The target is Cyclin-U2-2 from Arabidopsis thaliana.

Target sequence: MAVSNSLTISPRKLRSDLYSYSYQNNSKTPLVISVLSSLIDRTLTRNERISRRALPSSGAGGKTQIFDCREIPDMTIQSYLGRIFRYTKAGPSVYVVAYVYIDRFCQTNPGFRISLTNVHRLLITTIMIASKYVEDLNYRNSYFAKVGGLETEDLNKLELEFLFLMGFKLHVNVSVFESYCCHLEREVSFGGGYQIEKALRCAEEIKSRQMIIQDPKHHHHHHQLARILL

Starting minibinder sequence: MTEEDKTIARFDEFLERFVREVVESDQPPEVFISMLRLLIKIVDSQGLEPEAIRRYYDIYARGTALVKRLMREAGL

In silico complex, binder last:
């Protein structure tokens, strides 16, 4: 990426985009999408190596098979996330929270590994739920299904099953949010193979909700009121 | 049992565990109320029939009442 004139992402540029996106012209694709796409692509490659050696007996939760599709979508992760942004305009914090959800999902379902057969369904499902958690401008599920290229009924089932598989542990406080932002910044710096299920033990836990609520851009009047109830 | 009935039964079972988690958890009770509100946002977005929506709203109402009662008993 350093040789790319327009696509070089530094840790400082990513951090600025994550925390200041709403002060800028927010028609640009958030930088976190490129970082997350790269991270997921590396994870897919690693998991394919593990799967070639792994026995099927390592499946821990049979209900995670709902995310499997028989036909691998003909879209890169970058293109898929770019499409979701183009049609939803979900801000950077939605993608960070979705990443938190994916990491937790893998931790709570240890037989589950992200693969080419499940990643697109997992992404559209987690981004949709994250958008409902973070932002007040929620589209109907039929719109998300259209964007994600799946049937509304299937997406509805994925959404509910994801909630159950997570045990409704979908809260992301400021400390957790900041920890994952730092993780993404380190992934840019090192280009390393950071494990999605790797536990980031963060001692600071309470700022994620307040920072998201206090973000000046989300102070569009109607959206601020919905978050006060938290 | 229909798929909707199975889903509702899973939520009823979850509500019982939810009460136990509120009592046993160090997390602020507001976290649990926020998760119930997220459920309502999810239900409202799925395009369900009114009867199905009402069943989920009953779960939300019971869960909210339980959490608020536990908050008052704990002085929160």
């Amino acid at each position: 990426m350093a040789v790319s004139n327009s696509l070089t992402i530094s840790p400082r540029k990513l951090r600025s985009d994550l925390y200041s996106y709403s002060y800028q012209n927010n028609s640009k694709t958030p930088l976190v999408i490129s970082v997350l796409s790269s991270l997921i692509d590396r994870t897919l490659t690693r998991n394919e190596r593990i799967s070639r050696r792994a026995l099927p007996s390592s499946g821990a939760g049979g209900k995670t098979q709902i995310f499997d599709c028989r036909e691998i979508p003909d879209m890169t992760i970058q293109s898929y996330l770019g499409r979701i942004f183009r049609y939803t305009k979900a801000g950077p914090s939605v993608y960070v929270v979705a990443y938190v959800y994916i990491d937790r999902f893998c931790q709570t379902n240890p037989g589950f590994r992200i693969s080419l057969t499940n990643v697109h369904r997992l992404l559209i499902t987690t981004i949709m739920i994250a958008s409902k958690y973070v932002e007040d401008l929620n589209y109907r599920n039929s719109y998300f299904a259209k964007v994600g290229g799946l049937e509304t009924e299937d997406l509805n089932k994925l959404e509910l099953e994801f909630l159950f598989l997570m045990g409704f542990k979908l809260h992301v406080n400021v400390s957790v949010f900041e920890s994952y932002c730092c993780h993404l910044e380190r992934e840019v710096s090192f280009g390393g193979g950071y494990q999605i299920e790797k536990a980031l033990r963060c001692a600071e836990e309470i700022k994620s909700r307040q920072m998201i609520i206090q973000d000046p851009k989300h102070h569009h009047h109607h959206h601020q009121l919905a978050r006060i109830l938290l | 049992m229909t798929e909707e009935d199975k889903t509702i039964a899973r939520f009823d079972e979850f509500l019982e565990r939810f009460v136990r988690e509120v009592v046993e958890s160090d997390q602020p009770p507001e976290v649990f109320i926020s998760m119930l509100r997220l459920l309502i946002k999810i239900v409202d977005s799925q395009g369900l029939e009114p009867e199905a929506i009402r069943r989920y709203y009953d779960i939300y109402a019971r869960g909210t009442a339980l959490v608020k009662r536990l908050m008052r008993e704990a002085g929160l």

All structures and outcomes here are computed predictions, and none has been tested experimentally.

## Trial 1: positions 11 and 46

Changing F to N at position 11 and Q to N at position 46 makes the design rank far lower than the start, which remains the running best. In the binder's first helix, F11 rests against target L160, whereas the small, polar N11 finds no lasting partner. In the second helix, N46 keeps much of what Q46 provides, touching target N156 and L160 and hydrogen bonding to E159. Loss of the aromatic ring is therefore the likelier cause, although the changes come together and the binder also shifts.

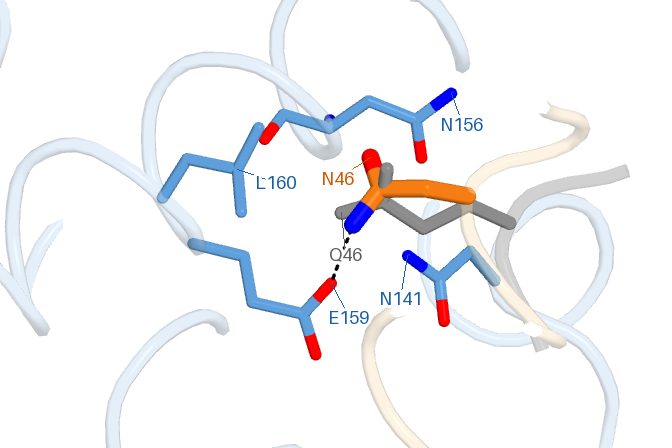
Q to N at position 46 beside target N156, E159 and L160, with the old side chain in gray, the new one in orange and target residues in blue. In every panel, a dashed line is a polar contact in that particular model; the discussion ignores those that don't recur across predictions.

## Trial 2: position 35

With M to I at position 35, computed binding goes down, and the change is dropped. From the second helix, M35 reaches target Y133 and the loop residues F168, L170 and H171. Isoleucine keeps L170 and H171 but loses both aromatic partners as the binder moves. A shorter side chain that branches near the backbone probably cannot span this patch as methionine does.

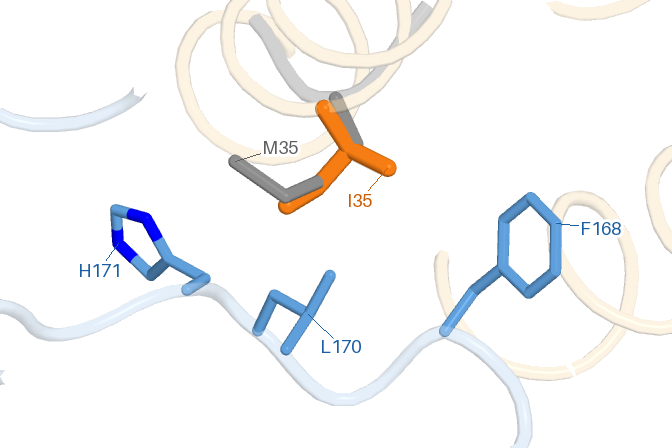
M to I at position 35 near target F168, L170 and H171, with the old binder laid onto the new pose.

## Trial 3: positions 34 and 46

The pair S to G at position 34 and Q to M at position 46 ranks about level with the running best and is not kept. Binder S34, in the second helix, has no stable contact, and G34 only grazes target L230. M46 gives up the hydrogen bond to target E159 but still lies against N156 and L160, with its backbone hydrogen bonded to N156. Covering this surface may matter more than keeping glutamine's polar tip.

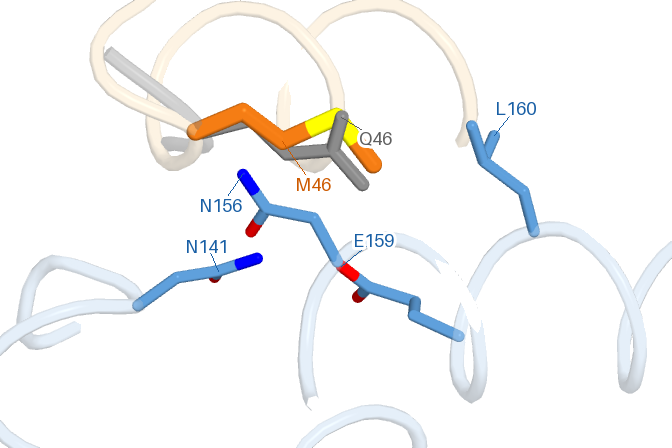
Q to M at position 46, with target N141, N156, E159 and L160.

## Trial 4: positions 21 and 35

Computed binding is essentially unchanged by E to Y at position 21 together with M to Y at position 35, so the start stays the running best. In the first helix, E21 only brushes target K169, while Y21 lies against F168 and K169. Binder Y35 trades much of methionine's nonpolar contact for hydrogen bonds to the backbone of target F168, L170 and H171. The binder shifts, and its L38, I42 and Q46 lose touch with target L170, L163 and L160, respectively. These gains and losses plausibly cancel.

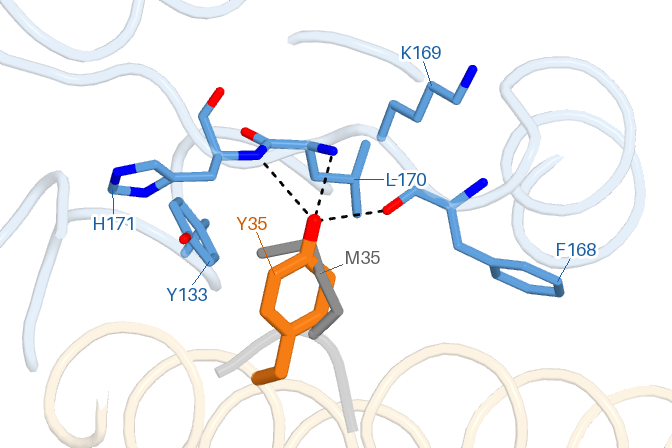
M to Y at position 35, with target Y133, F168, L170 and H171.

## Trial 5: positions 37 and 45

A design with R to Y at position 37 and S to Q at position 45 is predicted to bind far worse and is discarded. Both positions lie in the second helix. R37 has no persistent partner, while Y37 hydrogen bonds to target D136 and touches L225. Binder Q45 keeps serine's contact with target N141, reaches R140, and adds hydrogen bonds with N141 and N156. These local gains do not explain the decline. The cost may lie in the accompanying shift, which separates binder V31 and M35 from target H171, and binder L38 from target Y133.

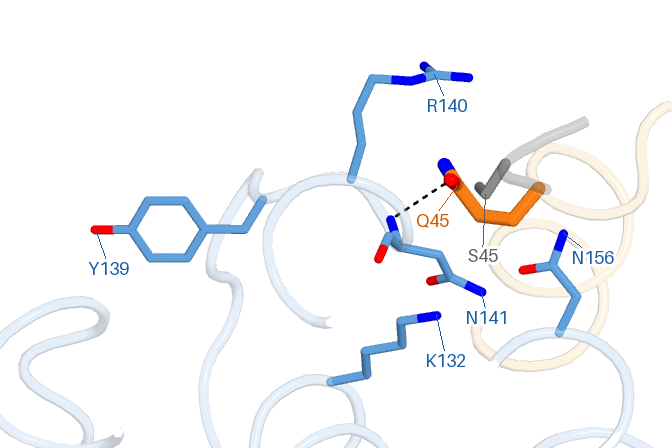
S to Q at position 45, with target R140, N141 and N156.

## Trial 6: position 11

The single change F to Y at position 11 underperforms in silico and is not carried forward. Either ring contacts target L160, but with tyrosine the binder moves and its Q46 loses contact with that leucine. The added hydroxyl may be poorly suited to this nonpolar surface, a reading that also fits the asparagine of trial 1.

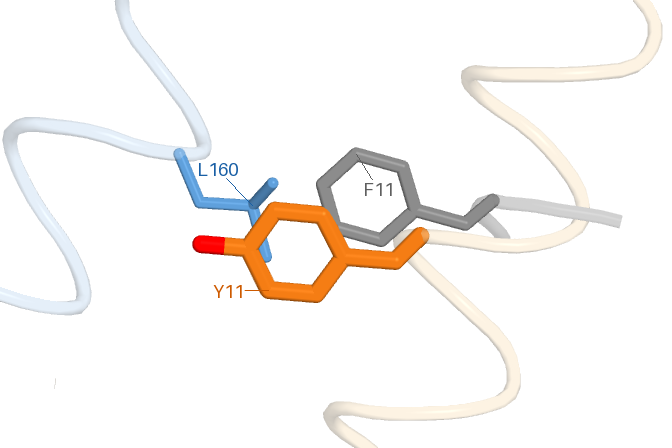
F to Y at position 11 near target L160, with the old binder laid onto the new pose.

## Trial 7: position 38

With L to W at position 38, the design ranks higher and becomes the running best. L38, midway along the second helix, touches target K132, Y133 and L170. Tryptophan keeps K132 and L170, gives up Y133, and extends to I129, L163 and F168. Its broad ring probably fills more of the hydrophobic surface between the target's helices and the adjoining loop. The binder also resettles, with its S34 hydrogen bonding to the backbone of target F168 and its M35 leaving target Y133 and L170.

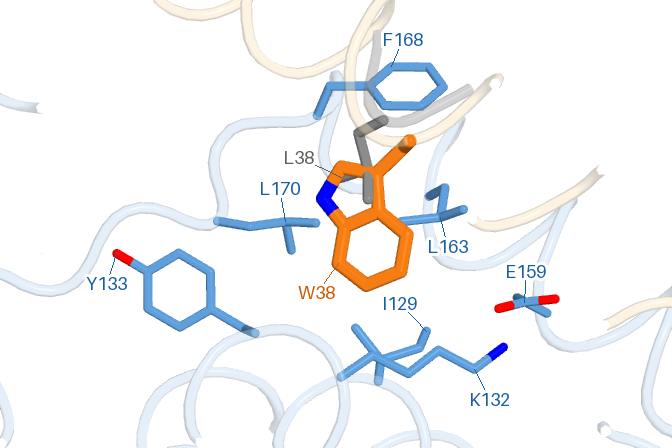
L to W at position 38, with target I129, K132, Y133, L163, F168 and L170.

## Trial 8: positions 14 and 60

Computed binding goes up with F to G at position 14 and Y to L at position 60, and both join W38 in the running best. In the first helix, F14 lies against target G167 and F168, whereas glycine hardly reaches F168. Position 60, in the third helix, makes no consistent target contact before or after. Removing the ring may let the first helix settle more favorably: binder T7, F11 and L15 gain contacts with target F164, L163 and F168, respectively, although binder S34 loses its hydrogen bond. Neither change is tested alone, so neither can take the credit.

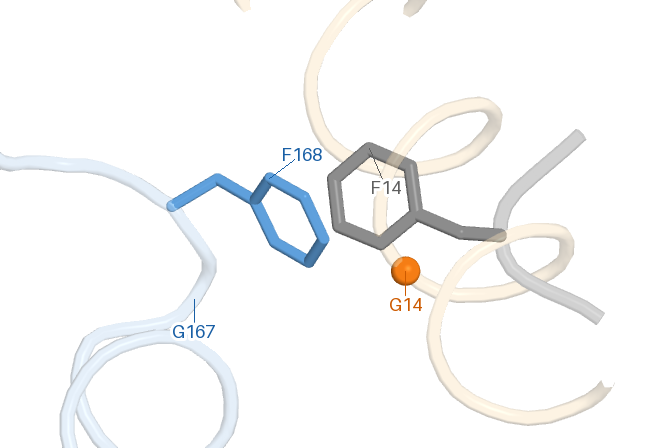
F to G at position 14, with target G167 and F168.

## Trial 9: position 27

Changing Q to L at position 27 leaves the ranking about the same, and the running best keeps glutamine. This position sits in a binder loop, where neither residue holds a contact with the target. That probably explains the indifference to polarity, even though a few contacts elsewhere rearrange.

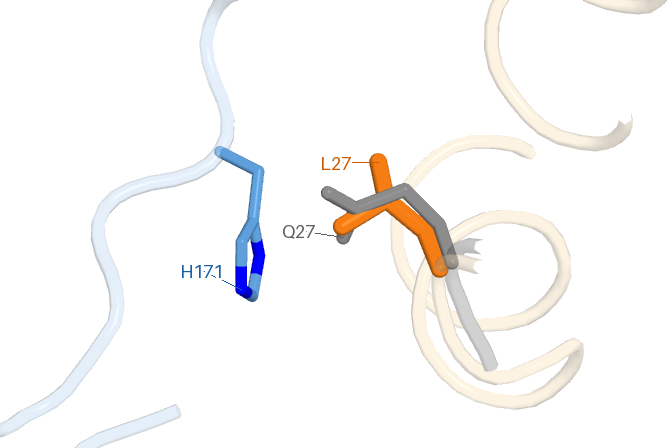
Q to L at position 27, with target H171.

## Trial 10: positions 38 and 45

Combining W to G at position 38 with S to L at position 45 sends computed binding sharply down, and both are rejected. In the running best, W38 sits against target I129, Y133 and L170, and binder S45 hydrogen bonds to target K132 and N141. The variant cannot be placed reliably on the target, so its contacts are unknown. Glycine removes a large hydrophobic side chain and leucine removes a hydrogen-bonding hydroxyl, and either or both could be responsible.

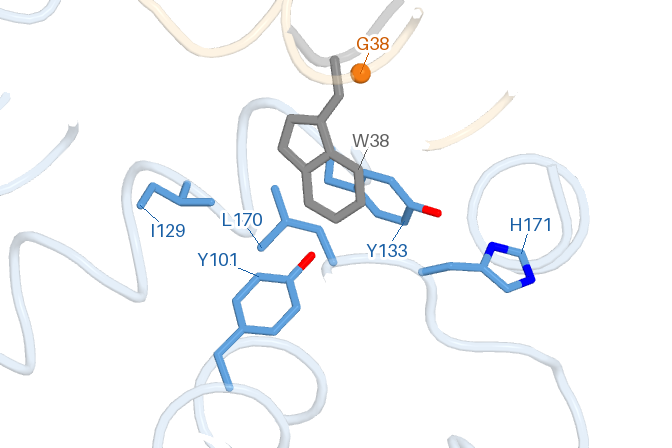
W to G at position 38, with target I129, Y133 and L170.

## Trial 11: positions 34 and 39

The variant with S to L at position 34 and L to F at position 39 ranks far lower and is set aside. Binder S34 only skims target L230, while L34 engages Y133, L229 and L230. Further along the second helix, L39 touches target L163 and F168, but F39 retains only F168. The binder shifts, and its T7 and F11 lose the contacts with target F164 and L163 gained in trial 8. Extra bulk at one or both positions may keep the helices from seating well.

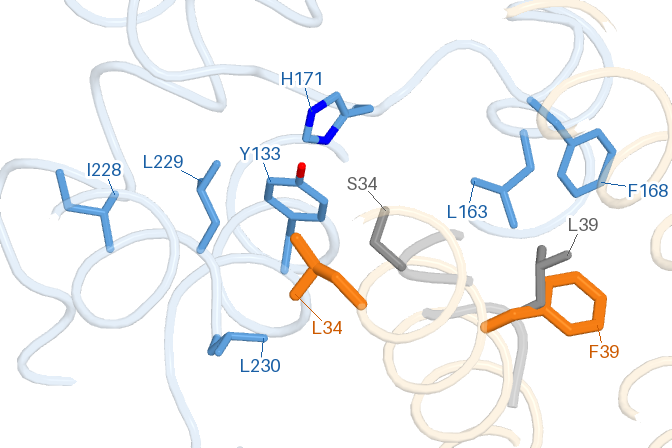
S to L at position 34 and L to F at position 39, with target Y133, L163, F168, L229 and L230.

## Trial 12: position 46

On its own, Q to M at position 46 is predicted to bind about as well as the running best, and it is not adopted. Methionine loses glutamine's side-chain hydrogen bonds to target N156 and E159, but it lies along N156, E159 and L160 and keeps the bond from its own backbone to N156. As in trial 3, a side chain of similar length appears sufficient.

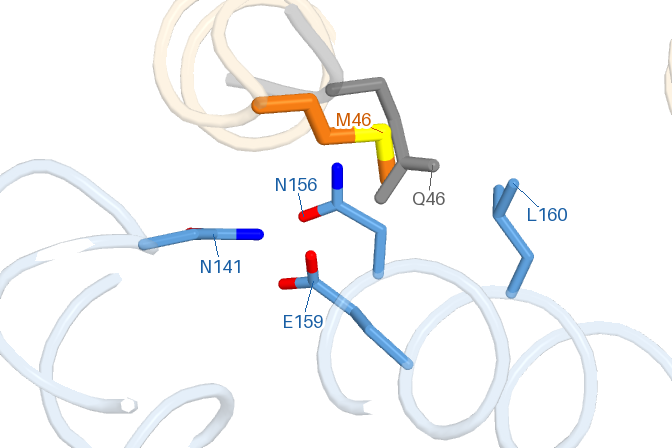
Q to M at position 46, with target N141, N156, E159 and L160.

## Trial 13: position 38

Computed binding holds roughly steady with W to E at position 38, and the running best keeps tryptophan. Glutamate loses target I129 but retains Y133 and L170, adds K132, and hydrogen bonds to the backbone of Y133. Binder F32 and I33 also gain contact with target L229. These additions may offset the missing ring, which suggests that position 38 need not be aromatic.

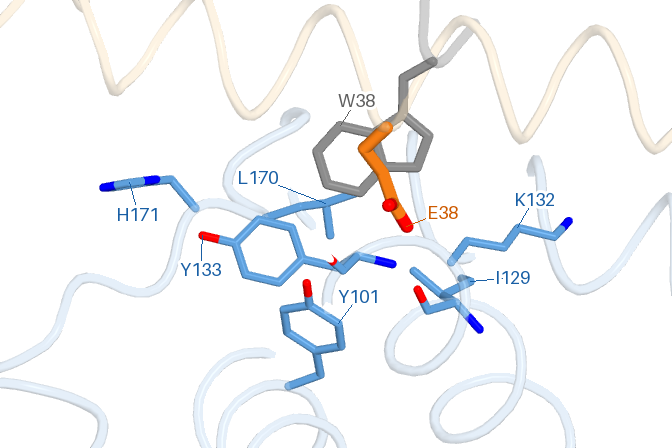
W to E at position 38, with target I129, K132, Y133 and L170.

## Trial 14: positions 18 and 38

Together, F to W at position 18 and W to I at position 38 outperform the running best in silico, and both are kept. In the first helix, F18 touches target F168 and K169, while W18 contacts F168 alone. Binder I38 exchanges target I129 for K132 and keeps Y133 and L170. Nearby, binder K41 gains hydrogen bonds to the backbone of target E135 and D136, while binder S45 loses its bond to target N141. A smaller residue at 38 might help K41 reach that loop, but the effects of the two changes cannot be separated.

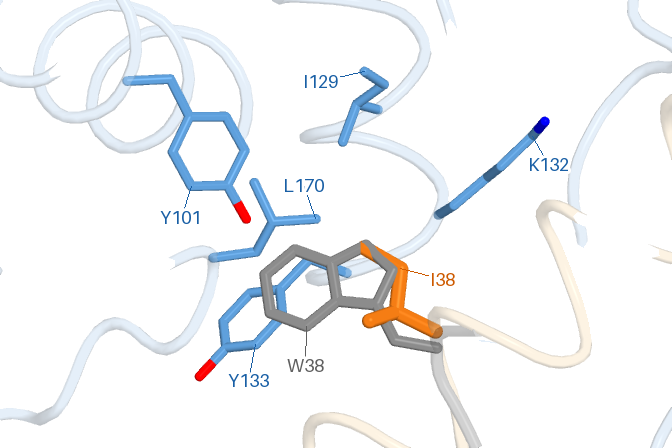
W to I at position 38 near target I129, K132, Y133 and L170, with the old binder laid onto the new pose.

## The best design

The design from trial 14 is the best overall and ranks far higher than the start. Its net changes are F to G at position 14, F to W at position 18, L to I at position 38 and Y to L at position 60. In its confidently predicted interface, binder L60 now touches target I228.

Final sequence: MTEEDKTIARFDEGLERWVREVVESDQPPEVFISMLRILIKIVDSQGLEPEAIRRYYDILARGTALVKRLMREAGL

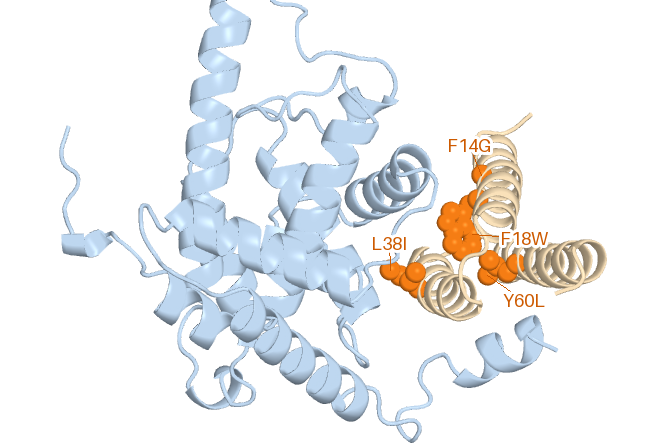
The whole final complex, with the target in pale blue, the binder in pale orange and side chains that differ from the start as orange spheres.

## What the target wants from a binder

The predictions favor hydrophobic coverage of target L163, F164, F168 and L170, supplied chiefly by binder F11, L15, W18, M35 and L39. Phenylalanine is preferred to tyrosine at 11, and methionine to isoleucine at 35. Position 38 appears to need a side chain that reaches target Y133 and L170, which tryptophan, glutamate and isoleucine all do. G14 with L60, and W18 with I38, are supported only as pairs.

Polar contacts border this core. Binder R10 and R37 form salt bridges with target E161 and D136, respectively, and binder K41 and S45 hydrogen bond around target K132. Position 46 accepts glutamine or methionine against target N156 and L160.

The predictions disfavor added polarity at 11 and a short, branched residue at 35. Larger residues at 45, tyrosine at 37, glycine at 38 and added bulk at 34 and 39 also merit caution, though each appears only in a paired change that ranks far lower.